# Nanobody replacements against DNA-directed RNA polymerase subunit M

Target, subunit M from Acidianus (possibly a single domain): MTNKKEKRTAIITQSDFLYGICVFRGQFLEHLFLDKNKDKLINSFKTSSIYNEVNTFDEDPLLKSICQNILDKLSQKINKIKS

Starting nanobody, numbered sequentially along the chain: EVQLVESGGGLVQAGDSLRLSCTASGRTSDDYIAAWFRQAPGKEREFVSVIYDLVDVTDYADSVRGRFSISADSAKNTVYLQMNSLKPEDTAVYYCAVKPLRISEGGYVTISPVHWGQGTQVTVSS

Predicted starting complex, target first:
């Protein structure tokens, strides 16, 4: 399937110990990068083939909220496993 | 591995309603992102709706907002698209897409590639 016209947006955010980069194609989360170390996260993202596909780093309120909520939930689930 | 089966497509008249289903079989996750896309003849595939089940968030393309509703039934591993007030412009092959998210016992998150269904035809006559 070919979809060459949809904008890819990267959202970078944090929840507690967890940093994340959400890459959306339009309104759909296509890729998710996660790490406890911000520098490692950014290096992994920048060296990936996904980085070259990102059109914008956008502060879209809806996409940021979705990404933040996902990271909040993931960090909570990880903490429950450790307890 | 996850396999997706869409159903519920068909031929209807303008103004009718139709409900599409997308059922995941095989190994499934409690957490996922699911979406519907559609492709009309001679056009590029376009986004219709998404559900972020992990965080209970839904969203829609402007062309269907207020007419279509996405939902999930985790007990049945099924995602639905309720399509109301159908128009001839809604005629397309509808595809479901699922992206599972899993957290292992060691606290590692596994992020799977998007899985696509084979599509179901919806035809709305004027």
């Amino acid at each position: 399937m070919t979809n060459k016209k949809e904008k890819r947006t990267a959202i970078i955010t944090q929840s507690d110990f967890l940093y994340g980069i959400c890459v959306f194609r339009g309104q759909f989360l296509e890729h998710l990068f996660l790490d406890k170390n911000k520098d490692k996260l950014i290096n992994s993202f920048k060296t990936s083939s996904i980085y070259n596909e990102v059109n914008t780093f956008d502060e879209d309120p809806l996409l940021k909220s979705i990404c933040q909520n996902i990271l909040d939930k993931l960090s909570q689930k990880i903490n429950k496993i450790k307890s | 591995e996850v396999q997706l089966v869409e159903s519920g497509g068909g031929l209807v008249q303008a103004g009718d309603s139709l409900r599409l289903s997308c059922t995941a079989s095989g190994r499934t996750s409690d957490d996922y992102i699911a979406a519907w896309f559609r492709q009309a003849p001679g056009k590029e595939r376009e986004f219709v709706s998404v559900i972020y089940d992990l965080v209970d968030v839904t969203d829609y393309a402007d062309s269907v907002r207020g007419r279509f509703s996405i939902s999930a039934d985790s007990a049945k591993n099924t995602v639905y698209l309720q399509m109301n007030s159908l128009k001839p412009e809604d005629t397309a092959v509808y595809y479901c897409a699922v992206k599972p998210l899993r957290i292992s016992e060691g606290g590692y998150v596994t992020i799977s590639p998007v899985h696509w269904g084979q599509g179901t035809q919806v035809t709305v006559s004027s």

All structures and binding changes described here were predicted by computation, not observed in experiments.

## Asp31Trp and Ile103Gly

In the starting nanobody, the first parent, CDR1 Asp31 formed a salt bridge with target Lys77, and CDR3 Ile103 lay against target Leu74, Lys77 and Ile81. Replacing them with tryptophan and glycine sharply lowered predicted affinity. No reliable complex emerged, perhaps because a charge pair and a hydrophobic side chain disappeared together.

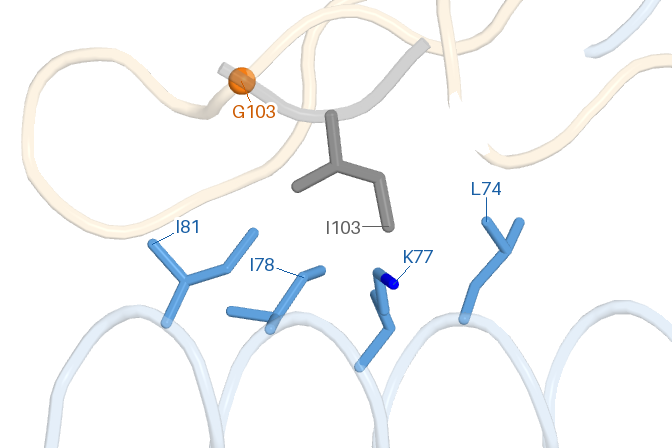
Ile103Gly beside target Leu74, Lys77, Ile78 and Ile81, with the old side chain gray, the new orange and target residues blue. These views use one predicted model apiece and draw its polar contacts as dashes; some don't hold up in repeat predictions, and the text doesn't count them.

## Tyr52Leu and Leu54Glu

In CDR2, Tyr52 hydrogen-bonded to the target backbone at Gln27 and Leu29 and touched Leu29, Ile66 and Ile70. Binder Leu54 rested on target Ile70, Lys73, Leu74 and Lys77. The mutant was predicted to impair binding severely. Its position was uncertain, but leucine lacks tyrosine's hydroxyl, and glutamate probably brought charge against hydrophobic surface.

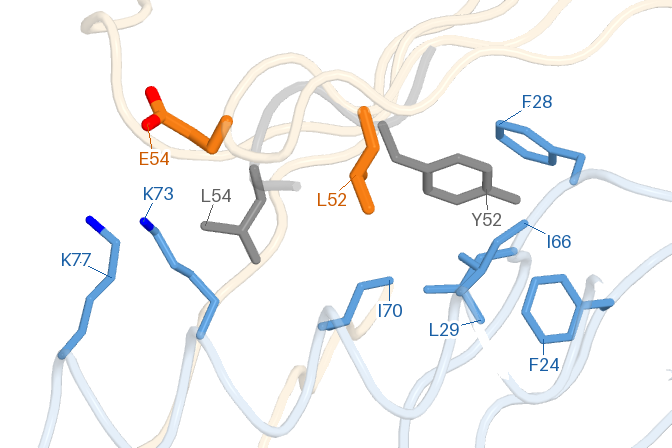
Tyr52Leu and Leu54Glu, overlaid on the parent's pose, near target Leu29, Ile66, Ile70 and Lys77.

## Val109Pro and Val114Leu

Within CDR3, Val109 contacted target Leu34 and Leu74, and Val114 contacted target Phe28. Predicted affinity fell with these replacements. Proline kept target Leu34 but exchanged Leu74 for Ile78, while leucine and binder Val50 both met target Phe28. Proline's rigid backbone may have shifted the loop unfavorably.

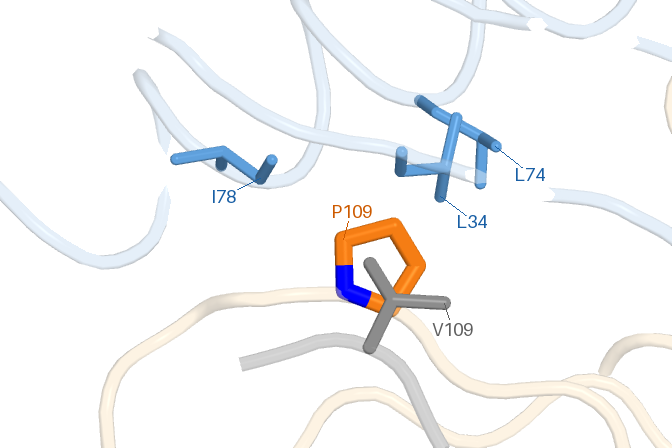
Val109Pro with target Leu34, Leu74 and Ile78.

## Val57Arg and Val114Glu

CDR2 Val57 touched target Ile66, and binder Val114 touched target Phe28. This mutant was more likely to bind, by the model, and became the parent. Arginine hydrogen-bonded to target Ser65 and Asn69, glutamate retained the Phe28 contact, and binder Lys99 gained packing against target Phe28 and Leu29. Reaching the helix's polar groups plausibly helped, although either replacement could have contributed.

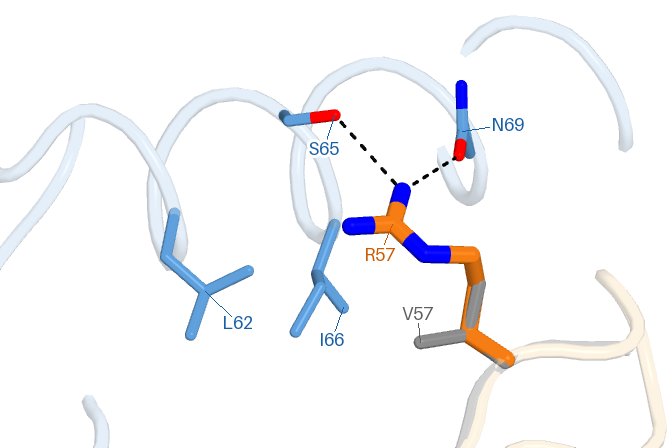
Val57Arg with target Leu62, Ser65, Ile66 and Asn69.

## Tyr52Ile and Arg57Val

Binder Tyr52 bonded to the target backbone amid Phe24, Leu29, Ile66 and Ile70, while binder Arg57 bonded to target Ser65 and Asn69. With isoleucine and valine there, predicted affinity plunged. The model found no convincing arrangement, probably because neither side chain could supply those hydrogen bonds.

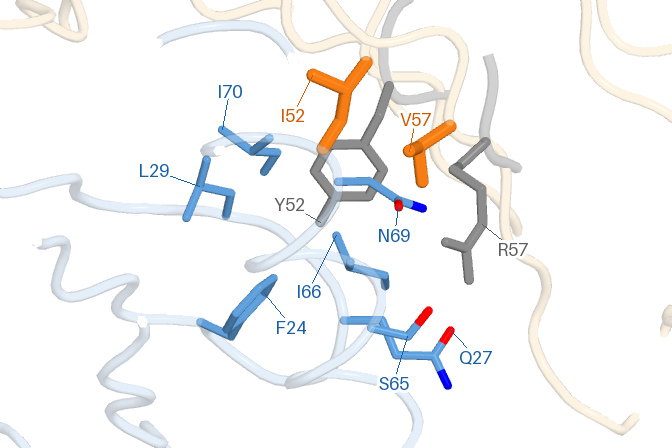
Tyr52Ile and Arg57Val near target Gln27, Leu29, Ser65, Ile66 and Asn69.

## Val50Leu and Lys99Arg

CDR2 Val50 grazed target Gln27 and Phe28. CDR3 Lys99 lay along target Phe28, Leu29 and Glu30, hydrogen-bonding to the Glu30 backbone. The mutant was far less likely to bind, by the model. No dependable structure resulted. Both replacements preserved chemical character but added bulk, which may have crowded the target strand.

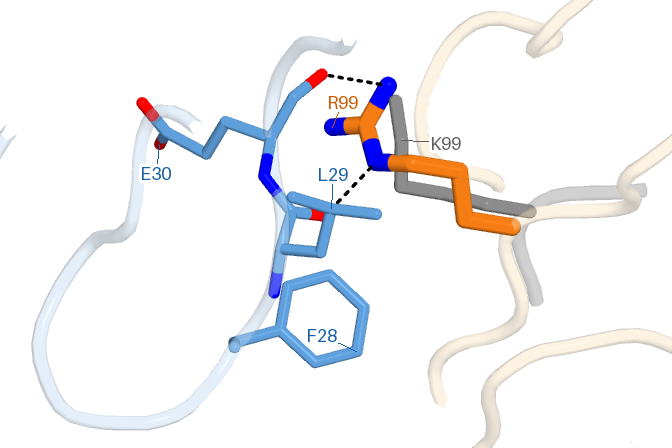
Lys99Arg with target Phe28, Leu29 and Glu30.

## Ile33Phe and Tyr52Leu

CDR1 Ile33 covered target Phe28 and Leu29, near the target backbone groups held by binder Tyr52. These replacements were predicted to impair binding greatly. The complex could not be placed with confidence. Leucine again removed the hydroxyl, and phenylalanine may have been too large.

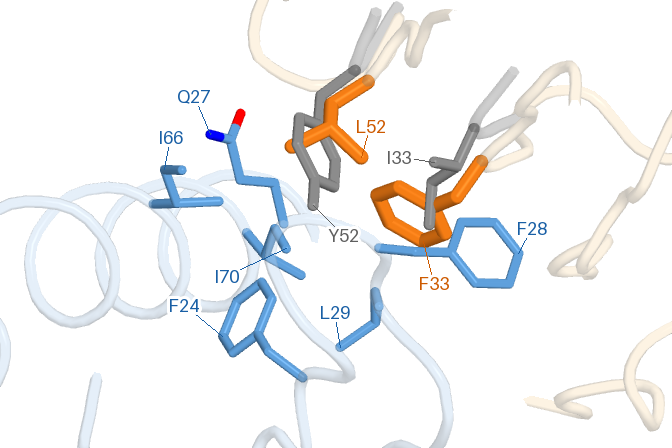
Ile33Phe and Tyr52Leu near target Gln27, Phe28, Leu29 and Ile66.

## Arg57His and Ile103Tyr

Binder Arg57 bonded to target Ser65 and Asn69, and binder Ile103 touched target Leu74, Lys77 and Ile81. Predicted affinity fell steeply. Histidine merely contacted target Ile66, while tyrosine kept isoleucine's partners and added a hydrogen bond to target Lys77. However, binder Leu54 lost target Leu74 and Lys77, and binder Asp59 lost its bond to target Gln27. One new bond apparently could not offset the surrounding disruption.

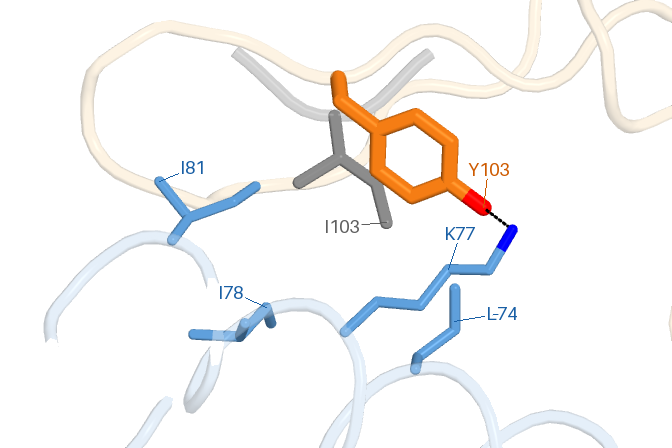
Ile103Tyr with target Leu74, Lys77, Ile78 and Ile81.

## Tyr52His and Asp59Ile

Binder Tyr52 bonded to the target backbone at Gln27 and Leu29, and CDR2 Asp59 also bonded to target Gln27. The model rated this mutant much less likely to bind. Histidine retained the target Gln27 bond and Ile66 contact but lost Phe24, Leu29 and Ile70. Isoleucine met target Gln27, Leu62 and Ile66. Binder Glu44 gained a salt bridge to target Lys5, while binder Phe37 left target Phe28. The smaller ring probably bridged strand and helix poorly.

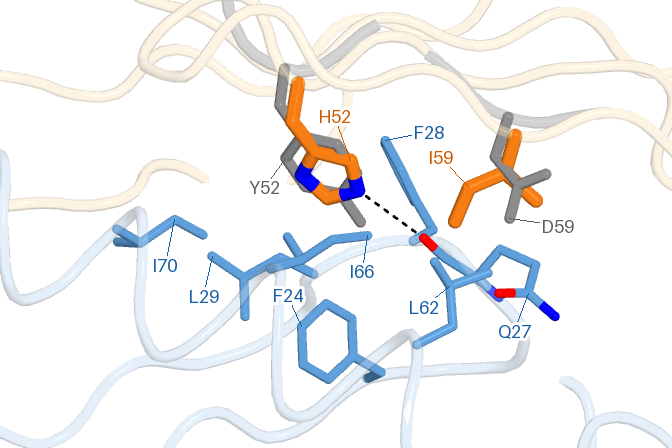
Tyr52His and Asp59Ile near target Gln27, Leu29, Leu62 and Ile66.

## Val55Ile and Ser104Asp

CDR2 Val55 sat against target Asn69 and Ile70, whereas CDR3 Ser104 only brushed target Ile81. The replacements were predicted to improve binding and were carried forward. Isoleucine additionally reached target Ile66, as did binder Arg57, although binder Asp59 lost its bond to target Gln27. Aspartate remained peripheral, making fuller coverage of the helix a plausible, though unisolated, cause.

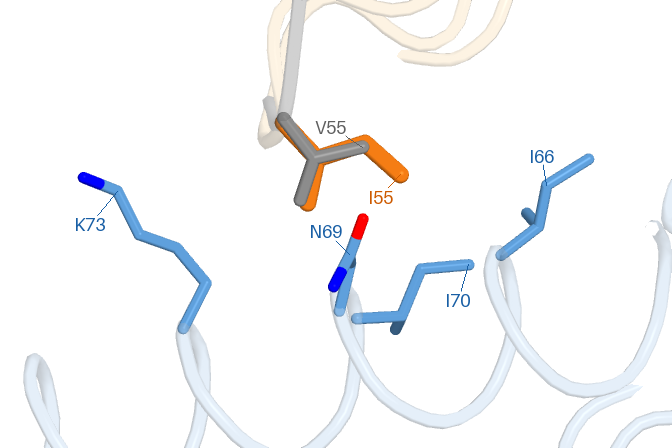
Val55Ile with target Ile66, Asn69, Ile70 and Lys73.

## Tyr52Lys and Glu105Gly

Binder Tyr52 joined the target backbone at Gln27 and Leu29 to the helix at Ile66 and Ile70, while CDR3 Glu105 scarcely met target Ile81. Predicted affinity dropped drastically. No trustworthy complex was obtained. Lysine can donate hydrogen bonds, but its charge probably suited these hydrophobic surroundings poorly.

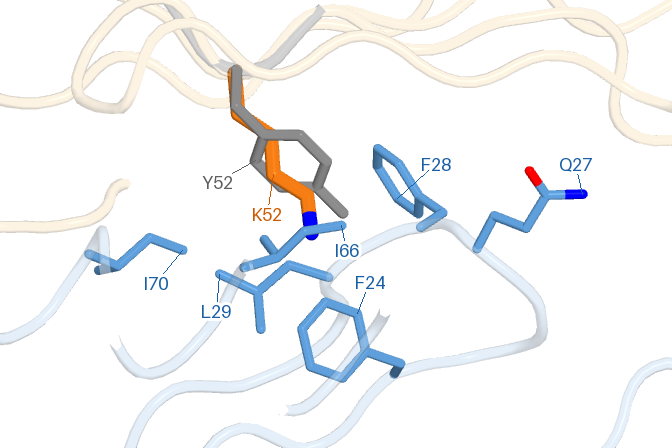
Tyr52Lys, overlaid on the parent's pose, near target Gln27, Leu29, Ile66 and Ile70.

## Arg57Leu and Glu105Trp

Binder Arg57 bonded to target Ser65 and Asn69 and lay against Ser65 and Ile66; binder Glu105 skimmed target Ile81. This mutant was predicted to impair binding markedly. Leucine retained only target Ile66, and tryptophan found little to touch. Polar bonds had apparently been surrendered without compensating packing.

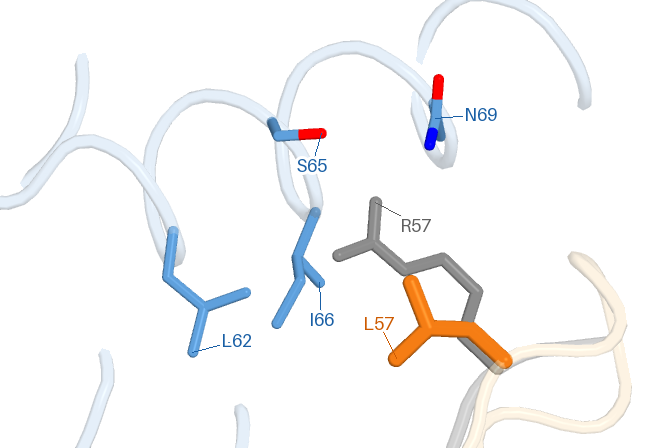
Arg57Leu with target Leu62, Ser65, Ile66 and Asn69.

## Asp53Thr and Ile111Leu

CDR2 Asp53 had no consistent target partner, and CDR3 Ile111 touched target Leu32. Predicted affinity rose, and the mutant became the parent. Threonine likewise made no lasting contact, but leucine spread across target Leu29, His31 and Leu32. Its different branching probably fitted the strand better, though threonine may have helped indirectly.

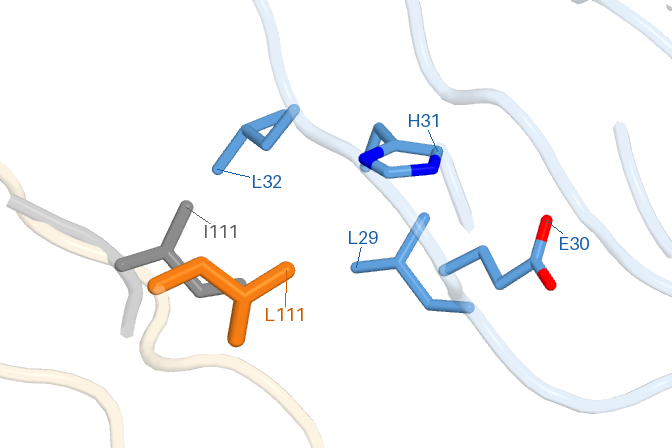
Ile111Leu with target Leu29, Glu30, His31 and Leu32.

## Glu105Gly and Gly107Asp

In CDR3, Glu105 grazed target Ile81, and Gly107 grazed target Ile78 and Ile81. The mutant was less likely to bind, by the model. Neither new residue held a steady contact. Such marginal losses explained little, but moving a glycine may have changed the loop's preferred shape.

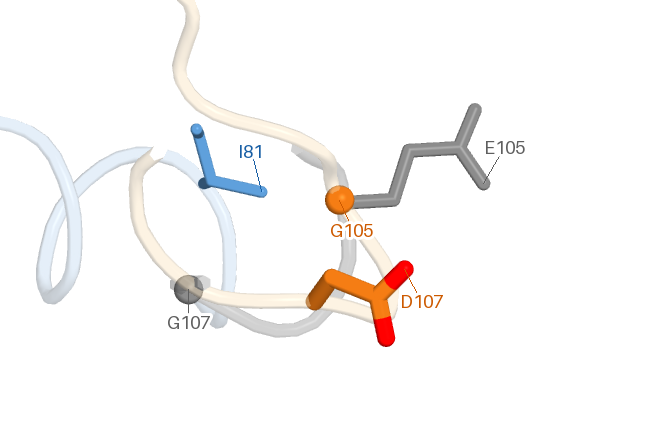
Glu105Gly and Gly107Asp near target Ile81, with the parent overlaid on the mutant's pose.

## Leu101Val and Ile103Thr

CDR3 Leu101 lightly touched target Leu74, while binder Ile103 rested on target Leu74 and Lys77. Predicted affinity fell substantially. Valine lost contact, and threonine only brushed target Lys77 and Ile81. Binder Leu54 also left target Ile70, and binder Arg57 left target Ile66. Shorter side chains, one of them polar, seemingly loosened the hold on the helix.

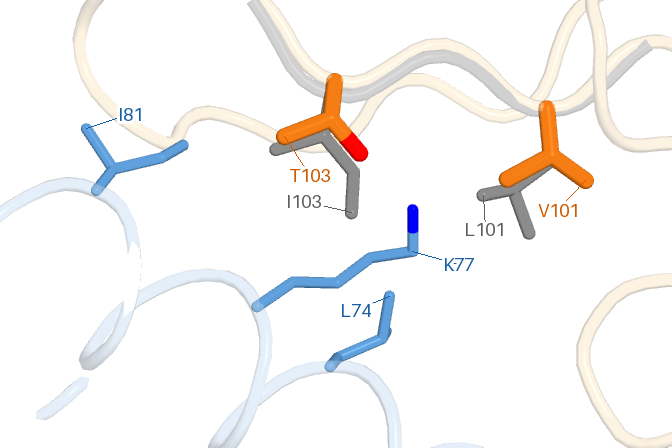
Leu101Val and Ile103Thr with target Leu74, Lys77 and Ile81.

## Ile33Pro and Ala35Val

In CDR1, Ile33 contacted target Phe28 and Leu29, and Ala35 contacted target Phe28. The replacements were predicted to impair binding. Both new residues still met target Phe28, but proline and binder Lys99 lost target Leu29. Poorer coverage of that leucine was a likely contributor.

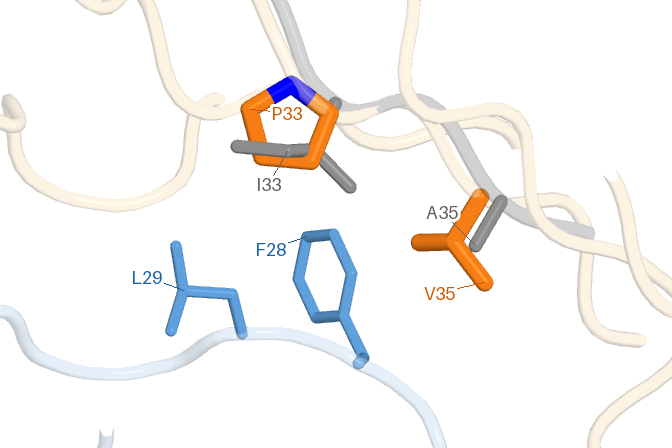
Ile33Pro and Ala35Val with target Phe28 and Leu29.

## Val109Thr and Leu111Val

Binder Val109 touched target Leu34 and Leu74, and binder Leu111 spanned target Leu29, His31 and Leu32. The model judged the mutant far less likely to bind. Threonine lost target Leu74 and valine lost target Leu29, although binder Ile55 gained target Lys73. Added polarity and shorter reach probably weakened the hydrophobic packing.

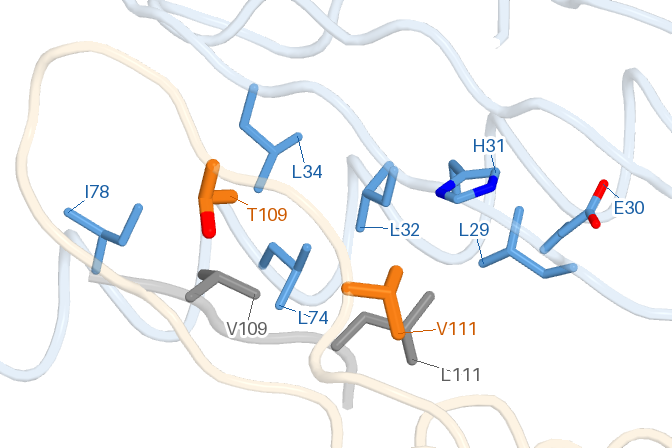
Val109Thr and Leu111Val near target Leu29, His31, Leu32, Leu34 and Leu74.

## Leu54Asp and Arg57Val

Binder Leu54 lay on target Ile70, Lys73, Leu74 and Lys77, while binder Arg57 bonded to target Ser65 and touched Ile66. Predicted affinity declined sharply. Aspartate only grazed target Lys77, and valine had no stable partner. Binder Ile55 lost target Ile66, and binder Lys99 lost target Leu29. Despite the nearby lysines, an acid apparently could not substitute for leucine's packing.

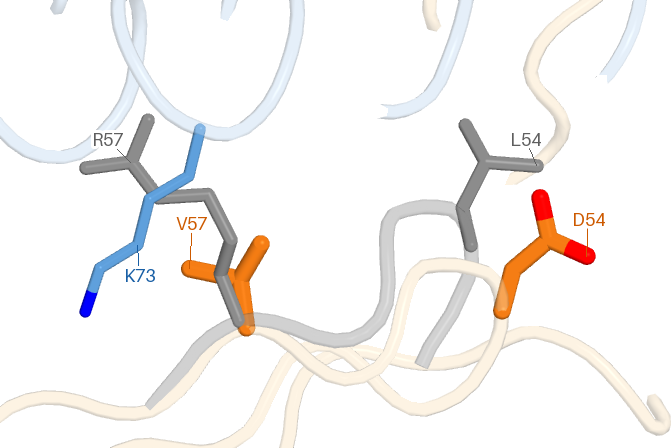
Leu54Asp and Arg57Val near target Lys73, with the parent overlaid on the mutant's pose.

## The resulting nanobody

The best design carried Asp53Thr, Val55Ile, Val57Arg, Ser104Asp, Ile111Leu and Val114Glu. Its interface was modelled with confidence, and its predicted binding was far better than that of the starting nanobody.

Final sequence: EVQLVESGGGLVQAGDSLRLSCTASGRTSDDYIAAWFRQAPGKEREFVSVIYTLIDRTDYADSVRGRFSISADSAKNTVYLQMNSLKPEDTAVYYCAVKPLRIDEGGYVTLSPEHWGQGTQVTVSS

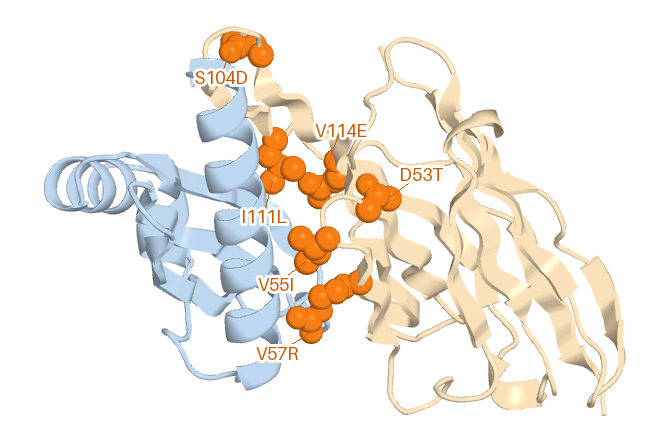
The final complex, with the target pale blue, the binder pale orange and side chains differing from the start as orange spheres.

## What this target wants from a binder

The predictions favored covering both the target's strand residues from Phe28 to Leu34 and its neighboring helix. Because replacements came in pairs, each position's preference remained an inference.

Binder Tyr52 linked these surfaces, combining aromatic packing with hydrogen bonds to the target backbone, and every mutant replacing it fared far worse. Along the helix, the model favored aliphatic binder residues Leu54, Ile55 and Ile103, with the long, polar Arg57 reaching target Ser65. Binder Val109 bridged target Leu34 and Leu74.

Along the strand, binder Ile33, Ala35 and Phe37 gathered around target Phe28, where Glu114 was also accommodated, and binder Phe47 met target Gln27. Binder Lys99 supplied a bond to the target Glu30 backbone, and binder Leu111 extended the packing from target Leu32 to Leu29.

At binder positions, the predictions argued against acids at 54, shorter side chains at 57, small or polar residues at 103, proline at 33 or 109, and extra bulk around 50 and 99. They favored modest extensions of reach that preserved the existing hydrophobic contacts and backbone hydrogen bonds.